# Editing an antibody Fv against a phosphopantetheine attachment site

The target is a phosphopantetheine attachment site from an unclassified Clostridium.

Target sequence: MEPLRLLQEILSEYTDAAVTPSASLIEDLGLDSFLIVYFLTQAEERLGFQIDESEFETIVTIGDVLELAEKAKQS

Starting Fv, numbered sequentially along each chain: VH: QVQLQQSGPGLVKPSQTLSLTCTVAGGSISEPLASWSWIRQPAGKGLEWIGRILFIRITTYNPSLKSRVTISVDTSKNQFSLRLSSVTAEDTAVYYCARGERKTILSSGGMDVWGKGTTVTVSS VL: AIRMTQSPSSLSASVGDRVTITCQASQDVRGMLNWYQQKPGKAPKLLIYVASNLQTGVPSRFSGSGFGTDFTFTISSLQPEDIATYYCQQDLYFLLTFGQGTKLEIK

In silico complex, binder last:
């Protein structure tokens, strides 16, 4: 299934906002820092990749998550 | 009832590493709705957050201390620890550990359980 | 990092007075603002979480309100045991920050 659609499924219980690549996790989707970590952990599991711990704090948008997932497929 | 039991030396020499441990009693450090923090307070001054472990997944730090601080977890001992390297007199403070537990995954909460504090003096 | 500024830095009030403390965030923290009480020589104690929710076991004379950047903490009728320093703290972002504290004394 397309990565964006999987992220939209994960987030459907956490926000009513539109989940688009440009959406910011905090400002647009209304997540707090704890819920971001929970969401990203689920994204790792569902998309089959790992986010390095140092990268967690640099993730701002859904597009950032999609980029990390795409990079992991090329390795 | 969750309780936090602090341990570690109260006197540390300049340039050495401060090492403190917080043991979780009556609960699990692996609790999925919990975060685990270290906070310090110099005498007569305010609270300064040092860092925390979020969801047993990542650790975040106060930028002013990040180059000298490590917070780690030992799940087998139900403990989390603070290491602060290259200490100076400015690191003299009371050090607290604290738990933040969310009521649900969607419902944020504050730091609801605190250790009693460890007075750390950095002195020759 | 988000700065949290409390006002006033200290105050004195009489038993029975209504006490109000404010906290201002340097940027939007939505409702993710907590209030702590710290009595002399003791660890902080959580009173209010997410701006307005009273922690279990906390007396109803304590309350909080606000959203975004401006928050208010109120003691409706000051009691002798409320001598403490009070701290606000934001929890929206990865980097937690406390206000500088407000020292409350009783006349």
């Amino acid at each position: 299934m397309e990565p964006l659609r999987l992220l939209q499924e994960i987030l459907s219980e956490y926000t009513d906002a539109a989940v688009t690549p440009s959406a910011s996790l905090i400002e647009d989707l209304g997540l707090d820092s704890f819920l971001i970590v929970y969401f990203l952990t689920q994204a790792e599991e569902r998309l089959g990749f790992q986010i390095d711990e140092s990268e967690f704090e640099t993730i701002v948008t859904i597009g950032d998550v999609l980029e990390l997932a795409e990079k992991a497929k090329q390795s | 009832q969750v309780q936090l039991q602090q341990s570690g030396p109260g006197l540390v020499k300049p340039s050495q590493t401060l090492s403190l441990t917080c043991t979780v009693a009556g609960g699990s450090i692996s609790e999925p709705l919990a975060s685990w923090s270290w906070i310090r307070q110099p005498a007569g001054k305010g609270l300064e957050w040092i860092g925390r472990i979020l969801f047993i997944r990542i650790t975040t730090y106060n930028p002013s201390l990040k180059s000298r601080v490590t917070i780690s977890v030992d799940t087998s001992k139900n403990q989390f620890s603070l290491r602060l390297s290259s200490v100076t007199a400015e690191d003299t403070a009371v050090y607290y550990c604290a738990r933040g537990e969310r009521k649900t995954i969607l419902s944020s909460g504050g730091m609801d359980v605190w250790g009693k504090g460890t007075t750390v003096t950095v002195s020759s | 990092a988000i700065r949290m500024t409390q006002s006033p830095s200290s105050l004195s009030a009489s038993v029975g007075d209504r006490v109000t403390i404010t906290c201002q965030a340097s940027q939007d923290v939505r409702g993710m603002l907590n209030w702590y009480q710290q009595k002399p020589g003791k660890a902080p104690k959580l009173l209010i979480y997410v701006a307005s929710n009273l922690q279990t076991g906390v007396p109803s004379r304590f309350s909080g309100s606000g959203f975004g950047t401006d928050f208010t903490f109120t003691i409706s009728s000051l009691q002798p045991e409320d001598i403490a320093t009070y701290y606000c703290q934001q929890d929206l972002y990865f980097l937690l920050t406390f206000g500088q504290g407000t020292k409350l004394e009783i006349k």

All structures and changes in binding here are predictions, not measurements.

## Round 1: VH I105→P

Following VH I105→P, the binder is predicted to bind far less tightly than the starting design, which we keep. In CDR-H3, isoleucine lies against target F34, L35 and Y38, a hydrophobic patch on a helix. With proline, the complex cannot be modelled reliably. Proline has less reach and constrains the backbone, so it may both uncover the patch and distort the loop.

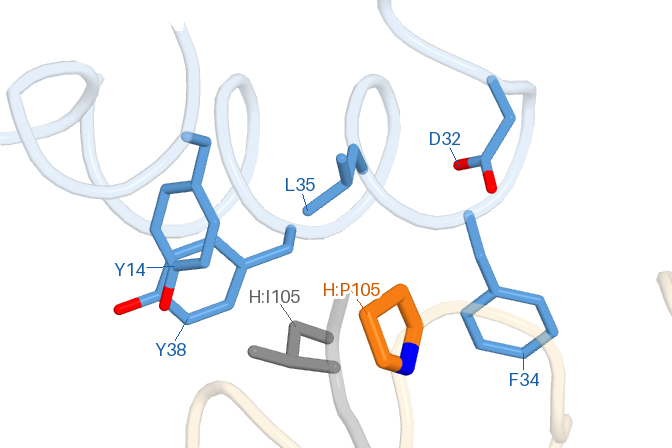
VH I105→P near target F34, L35 and Y38, with the old side chain gray, the new one orange and target residues blue. Only one of the repeated predictions is pictured each time, with dashes for its possible hydrogen bonds; a bond that most other predictions lack is treated as absent in the text.

## Round 2: VH L54→A

After VH L54→A, the target is expected to be bound far more weakly than by the starting design, so leucine stays. This CDR-H2 residue covers target F34 and V37, about one helical turn apart. The variant has no dependable binding geometry, but alanine's methyl group is presumably too small to fill that space.

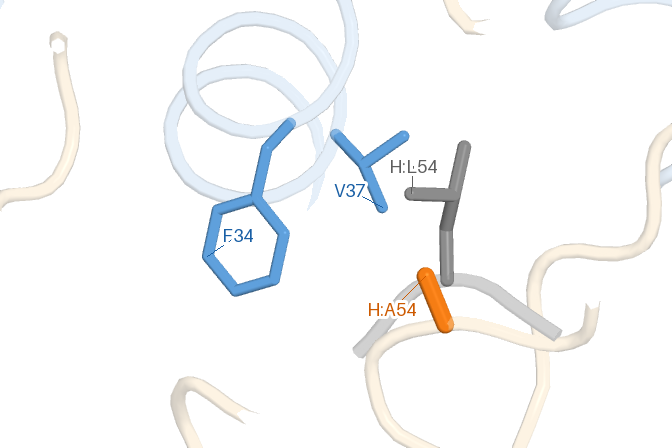
VH L54→A beside target F34 and V37, with the variant laid onto the earlier design's pose.

## Round 3: VL L92→N

The VL L92→N variant's predicted binding falls far below that of the starting design, and the edit is dropped. Leucine, in CDR-L3, rests on target loop residues I26 and D32, while its backbone hydrogen-bonds to the backbone of target S33. Asparagine only grazes target D32 and S33.

Elsewhere, VL D91 gains a hydrogen bond to target S33 and VL F94 reaches target F56, but VH F55 and R57 lose some packing. A polar amide seems a poor substitute for leucine's nonpolar surface.

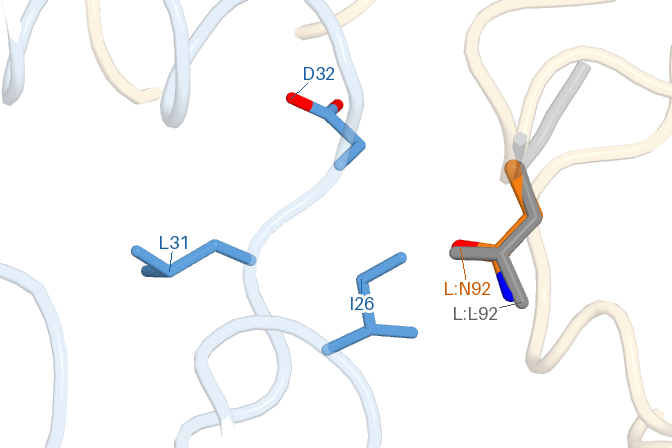
VL L92→N with target I26, L31 and D32.

## Round 4: VH F55→L

VH F55→L probably makes a better binder, by prediction, and becomes the best design so far. In CDR-H2, phenylalanine touches target F34, V37, Y38 and T41. Leucine keeps these contacts except for the one with T41. The contacts alone do not explain the gain, though a smaller hydrophobic side chain may sit more comfortably against the helix.

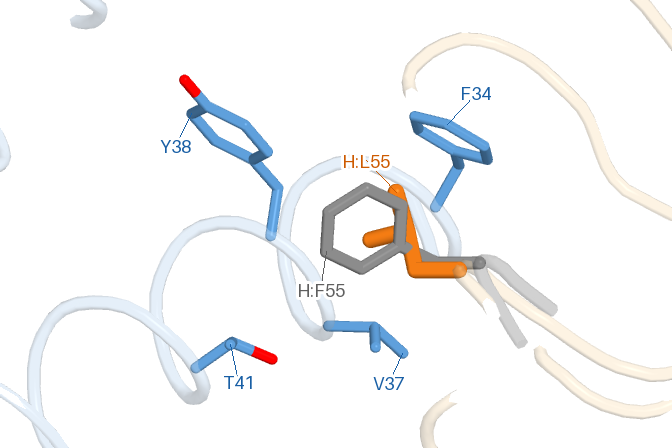
VH F55→L with target F34, V37, Y38 and T41.

## Round 5: VH R57→F

With VH R57→F, the binder is predicted to bind far less tightly than the best design so far, so we retain arginine. This CDR-H2 side chain lies along target V37 and F56, forms a salt bridge with target E44 and hydrogen-bonds to the backbone of target I51. Phenylalanine does none of this and merely brushes target E53.

VH T59 adds a hydrogen bond to target E53, while VH I58 loses that residue and VH I105 loses target L35. The site appears to suit a long side chain with a charged, hydrogen-bonding tip.

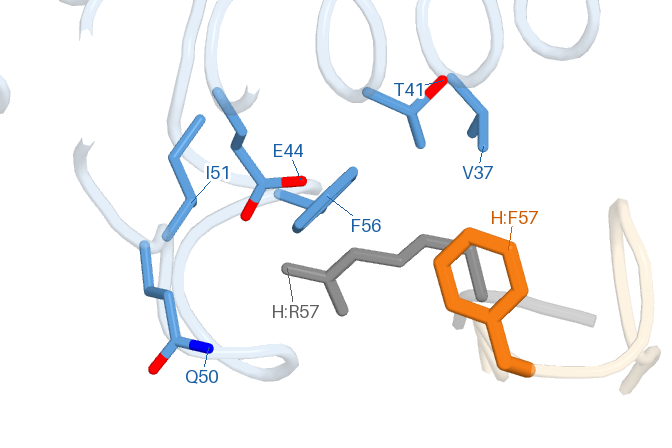
VH R57→F with target V37, E44, I51 and F56.

## Round 6: VH R102→Y

Following VH R102→Y, the target is expected to be bound far less well than by the best design so far, and the edit is discarded. Arginine, in CDR-H3, forms a salt bridge with target D32 and leans on target F34. Tyrosine touches both and even hydrogen-bonds to the aspartate. Because the partners are unchanged, the lost positive charge is the likely cause.

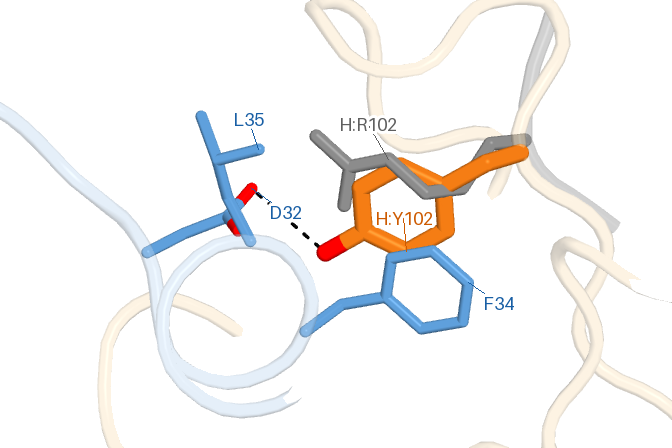
VH R102→Y with target D32, F34 and L35.

## Round 7: VL L92→K

In modelled binding, the VL L92→K variant underperforms the best design so far and is set aside. Lysine preserves the backbone hydrogen bond to target S33 but gives up the packing against target I26 and D32, and forms no salt bridge with that aspartate.

VL Y93 gains a hydrogen bond to target E27, while VL R30 loses its bonds to the backbone of target G30 and L31. As with asparagine, the result suggests that leucine's nonpolar packing helps seat VL on this target loop.

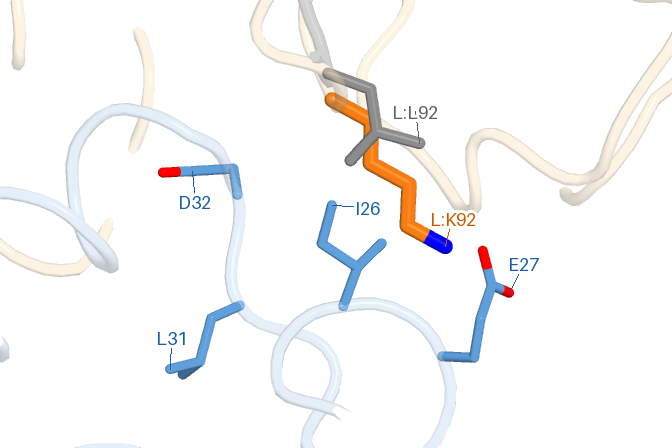
VL L92→K with target I26, E27 and D32.

## Round 8: VH P32→W

VH P32→W is probably neutral for predicted binding, and we do not carry it forward. Proline, in CDR-H1, only skims target F34, whereas tryptophan settles against target Y38. An added contact need not improve a design: this one may be too peripheral to repay the cost of accommodating a large ring.

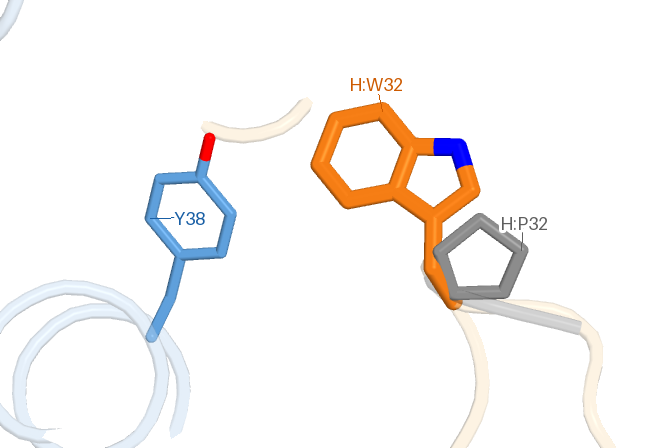
VH P32→W beside target Y38.

## Round 9: VL F94→Y

Following VL F94→Y, the binder is predicted to bind more tightly, making this the best design so far. At this stage the CDR-L3 phenylalanine contacts target S33, I36, V37 and E57. Tyrosine keeps all but I36.

No new hydrogen bond appears, so the contacts leave the gain unexplained. One possibility is that a hydroxyl-tipped ring better suits the boundary between hydrophobic target V37 and charged target E57.

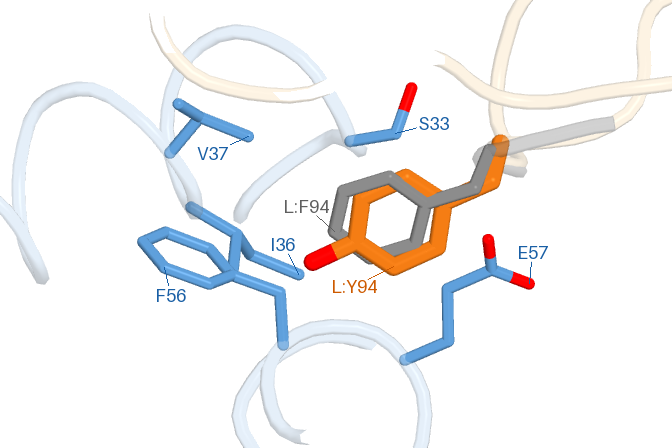
VL F94→Y with target S33, I36, V37 and E57.

## Round 10: VH R57→K/I58→V and VL R30→Y/L92→I

After VH R57→K/I58→V and VL R30→Y/L92→I, the target is expected to be bound far more weakly than by the best design so far, and none of the edits is kept. No trustworthy arrangement of the complex emerges, so we can reason only from the old contacts.

At VH 57, lysine keeps the charge but lacks arginine's broad hydrogen-bonding tip. At VH 58, valine offers less surface to target V37, E53 and F56. The VL edits remove the CDR-L1 arginine that bonds to the backbone of target G30 and L31, and reshape the side chain lying on target I26. We cannot assign the loss to any one edit.

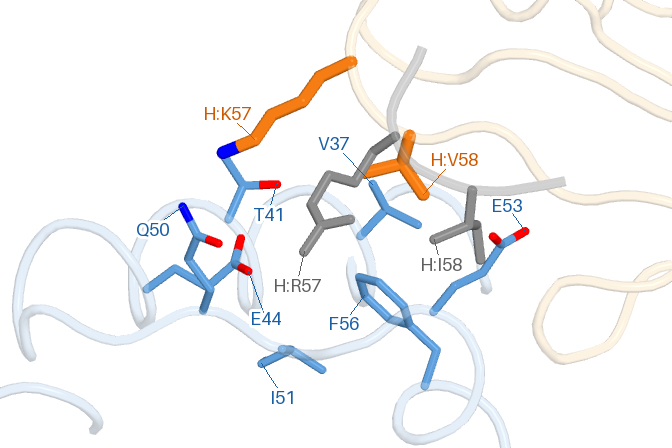
VH R57→K/I58→V with target V37, E44, I51, E53 and F56.

## Round 11: VH I105→P

Tried again on the current design, the VH I105→P variant falls far short of the best design so far in predicted binding. Isoleucine still covers target F34, L35 and Y38, and proline again leaves the docking uncertain. The edits kept since round 1 do not appear to compensate, so isoleucine stays.

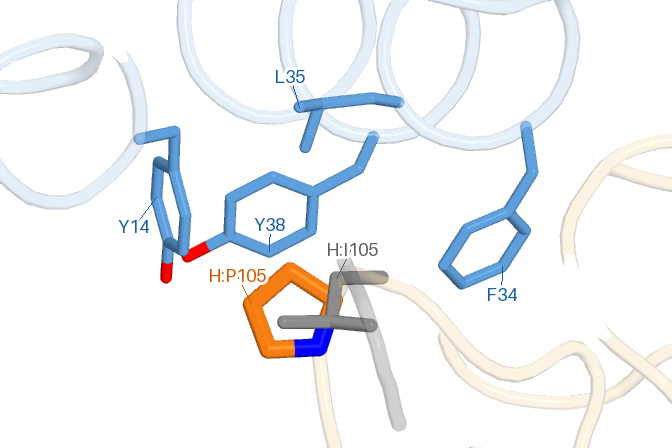
VH I105→P near target Y14, F34, L35 and Y38.

## Round 12: VL L92→N

VL L92→N is again predicted to give a far worse binder and is rejected. As in round 3, asparagine loses target I26 and the backbone bond to target S33. This time VH K66 gains a salt bridge with target E57 and VH I105 reaches target Y14, while VL Y94 loses target V37 and E57. The distant changes differ between the two rounds, which points to the shared local loss as the cause.

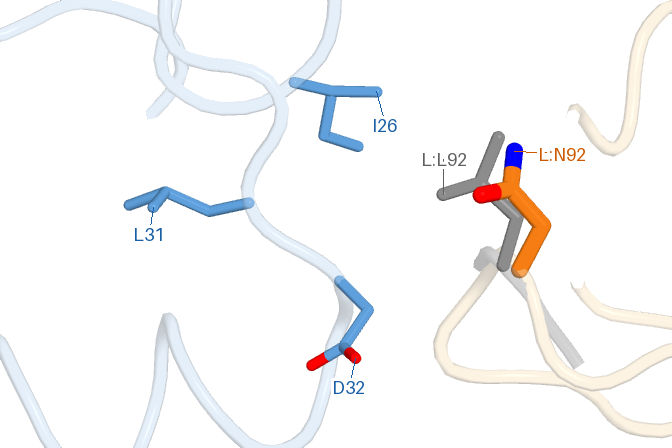
VL L92→N beside target I26, L31 and D32.

## Round 13: VH R102→M/L106→I and VL R30→Y/Y94→A

With VH R102→M/L106→I and VL R30→Y/Y94→A, the binder is predicted to bind far less tightly than the best design so far, which we keep. The model cannot place this variant with any certainty.

Methionine at VH 102 cannot form the salt bridge to target D32, and isoleucine at VH 106 reshapes the CDR-H3 side chain touching target Y14. VL loses both the arginine that grips the target loop and the ring spanning target S33, V37 and E57. Any of these edits could contribute.

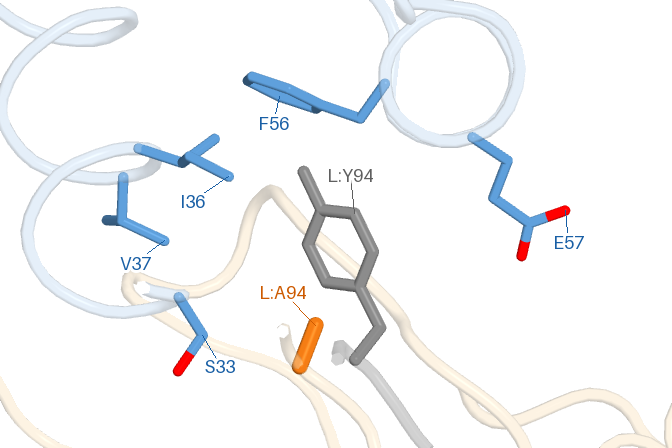
VL Y94→A with target S33, V37 and E57.

## Round 14: VL Y94→I

Following VL Y94→I, the target is expected to be bound less well than by the best design so far, so tyrosine remains. Isoleucine still touches target S33 but no longer reaches target V37 or E57, and VH R57 also loses target V37.

A salt bridge from VH K66 to target E57 and a hydrogen bond from VL R30 to the backbone of target I26 appear without rescuing the design. Position 94 seems to need the reach of an aromatic ring.

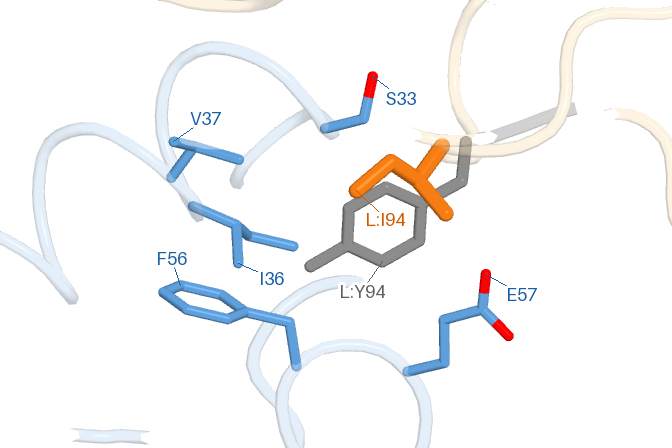
VL Y94→I with target S33, V37 and E57.

## Round 15: VH L55→H

The VH L55→H variant's computed binding lags far behind the best design so far, and the edit is dropped. Leucine sits against target F34, V37 and Y38, while histidine yields no reliable model of the complex. Phenylalanine was accommodated here, so a ring as such is unlikely to be the problem. More plausibly, histidine's polar nitrogens suit this hydrophobic surface poorly.

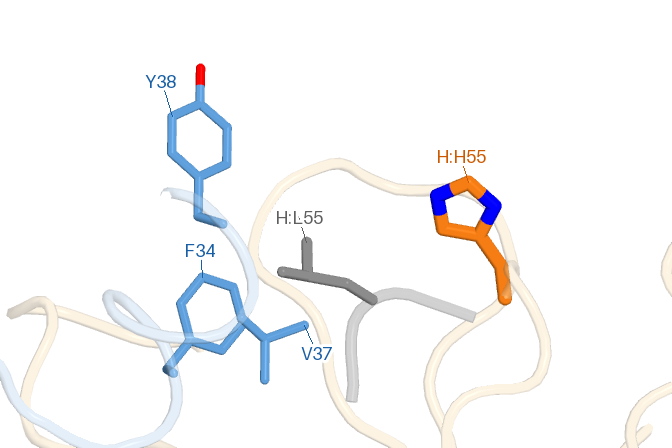
VH L55→H beside target F34, V37 and Y38, with the variant laid onto the earlier design's pose.

## Round 16: VH I58→F/S107→E and VL Y93→F/L95→H

Together, VH I58→F/S107→E and VL Y93→F/L95→H are predicted to make a better binder, and all are carried forward. In CDR-H2, VH F58 keeps isoleucine's contacts with target V37, E53 and F56 and extends to target E57. In CDR-L3, VL H95 hydrogen-bonds to that same glutamate, where leucine had no lasting contact. VH T60 gains a hydrogen bond to it too.

VL F93, like tyrosine, lies on target I26 and bonds through its backbone to target S33. VH 107, in CDR-H3, makes no consistent target contact before or after. Fuller engagement of target E57 is a plausible explanation, but no edit is tested alone.

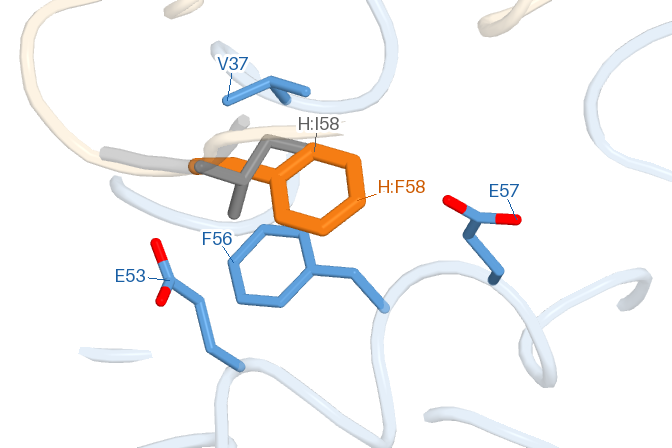
VH I58→F with target V37, E53, F56 and E57.

## Round 17: VL D91→S

Following VL D91→S, the binder is predicted to bind about as tightly as the best design so far, and we leave the aspartate in place. Both side chains make only glancing contact with target S33, which may explain why removing a charge from this CDR-L3 position matters so little.

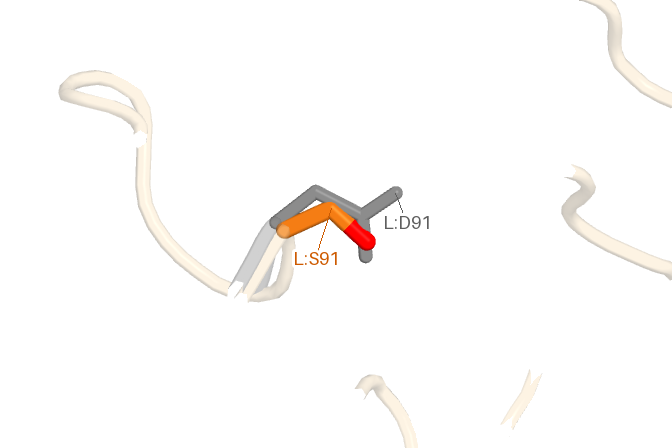
VL D91→S, with no target residue close enough to be drawn.

## The final design

The best design overall comes from round 16 and carries VH F55→L/I58→F/S107→E and VL Y93→F/F94→Y/L95→H. It is predicted to bind far better than the starting design, and its interface is modelled with confidence.

Final Fv: VH: QVQLQQSGPGLVKPSQTLSLTCTVAGGSISEPLASWSWIRQPAGKGLEWIGRILLIRFTTYNPSLKSRVTISVDTSKNQFSLRLSSVTAEDTAVYYCARGERKTILESGGMDVWGKGTTVTVSS VL: AIRMTQSPSSLSASVGDRVTITCQASQDVRGMLNWYQQKPGKAPKLLIYVASNLQTGVPSRFSGSGFGTDFTFTISSLQPEDIATYYCQQDLFYHLTFGQGTKLEIK

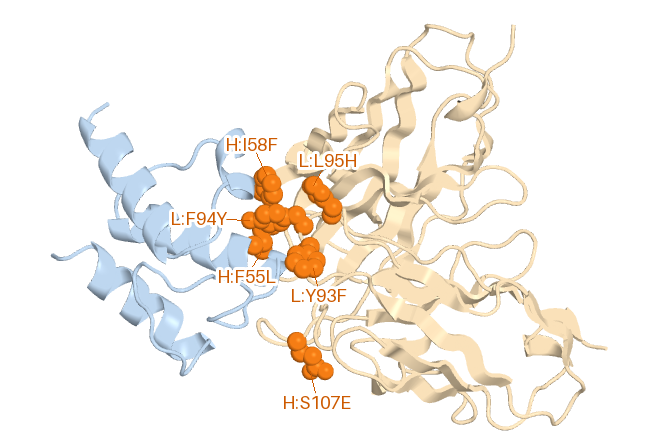
The whole final complex, with the target pale blue, the binder pale orange and the side chains that differ from the start as orange spheres.

## What this target wants from a binder

The predictions favor hydrophobic cover for the helix bearing target F34, L35, V37 and Y38, supplied by leucines at VH 54 and 55 and isoleucine at VH 105. Around that patch they favor arginines: VH R57 for target E44 and the I51 backbone, and VH R102 for target D32.

Near target I26, D32 and S33, the models favor leucine at VL 92, with CDR-L3 backbone hydrogen bonds to the serine. At VL 94 they favor an aromatic ring, preferably tyrosine, reaching toward target V37 and E57. VH F58 and VL H95 also engage that glutamate, although their benefit is predicted only as part of a group of edits.

The predictions disfavor alanine at VH 54, histidine at VH 55, proline at VH 105, aromatic replacements for VH R57 or R102, polar or charged side chains at VL 92, and isoleucine at VL 94. The edits tried at VH 32 and VL 91, on the fringe of the interface, make little predicted difference.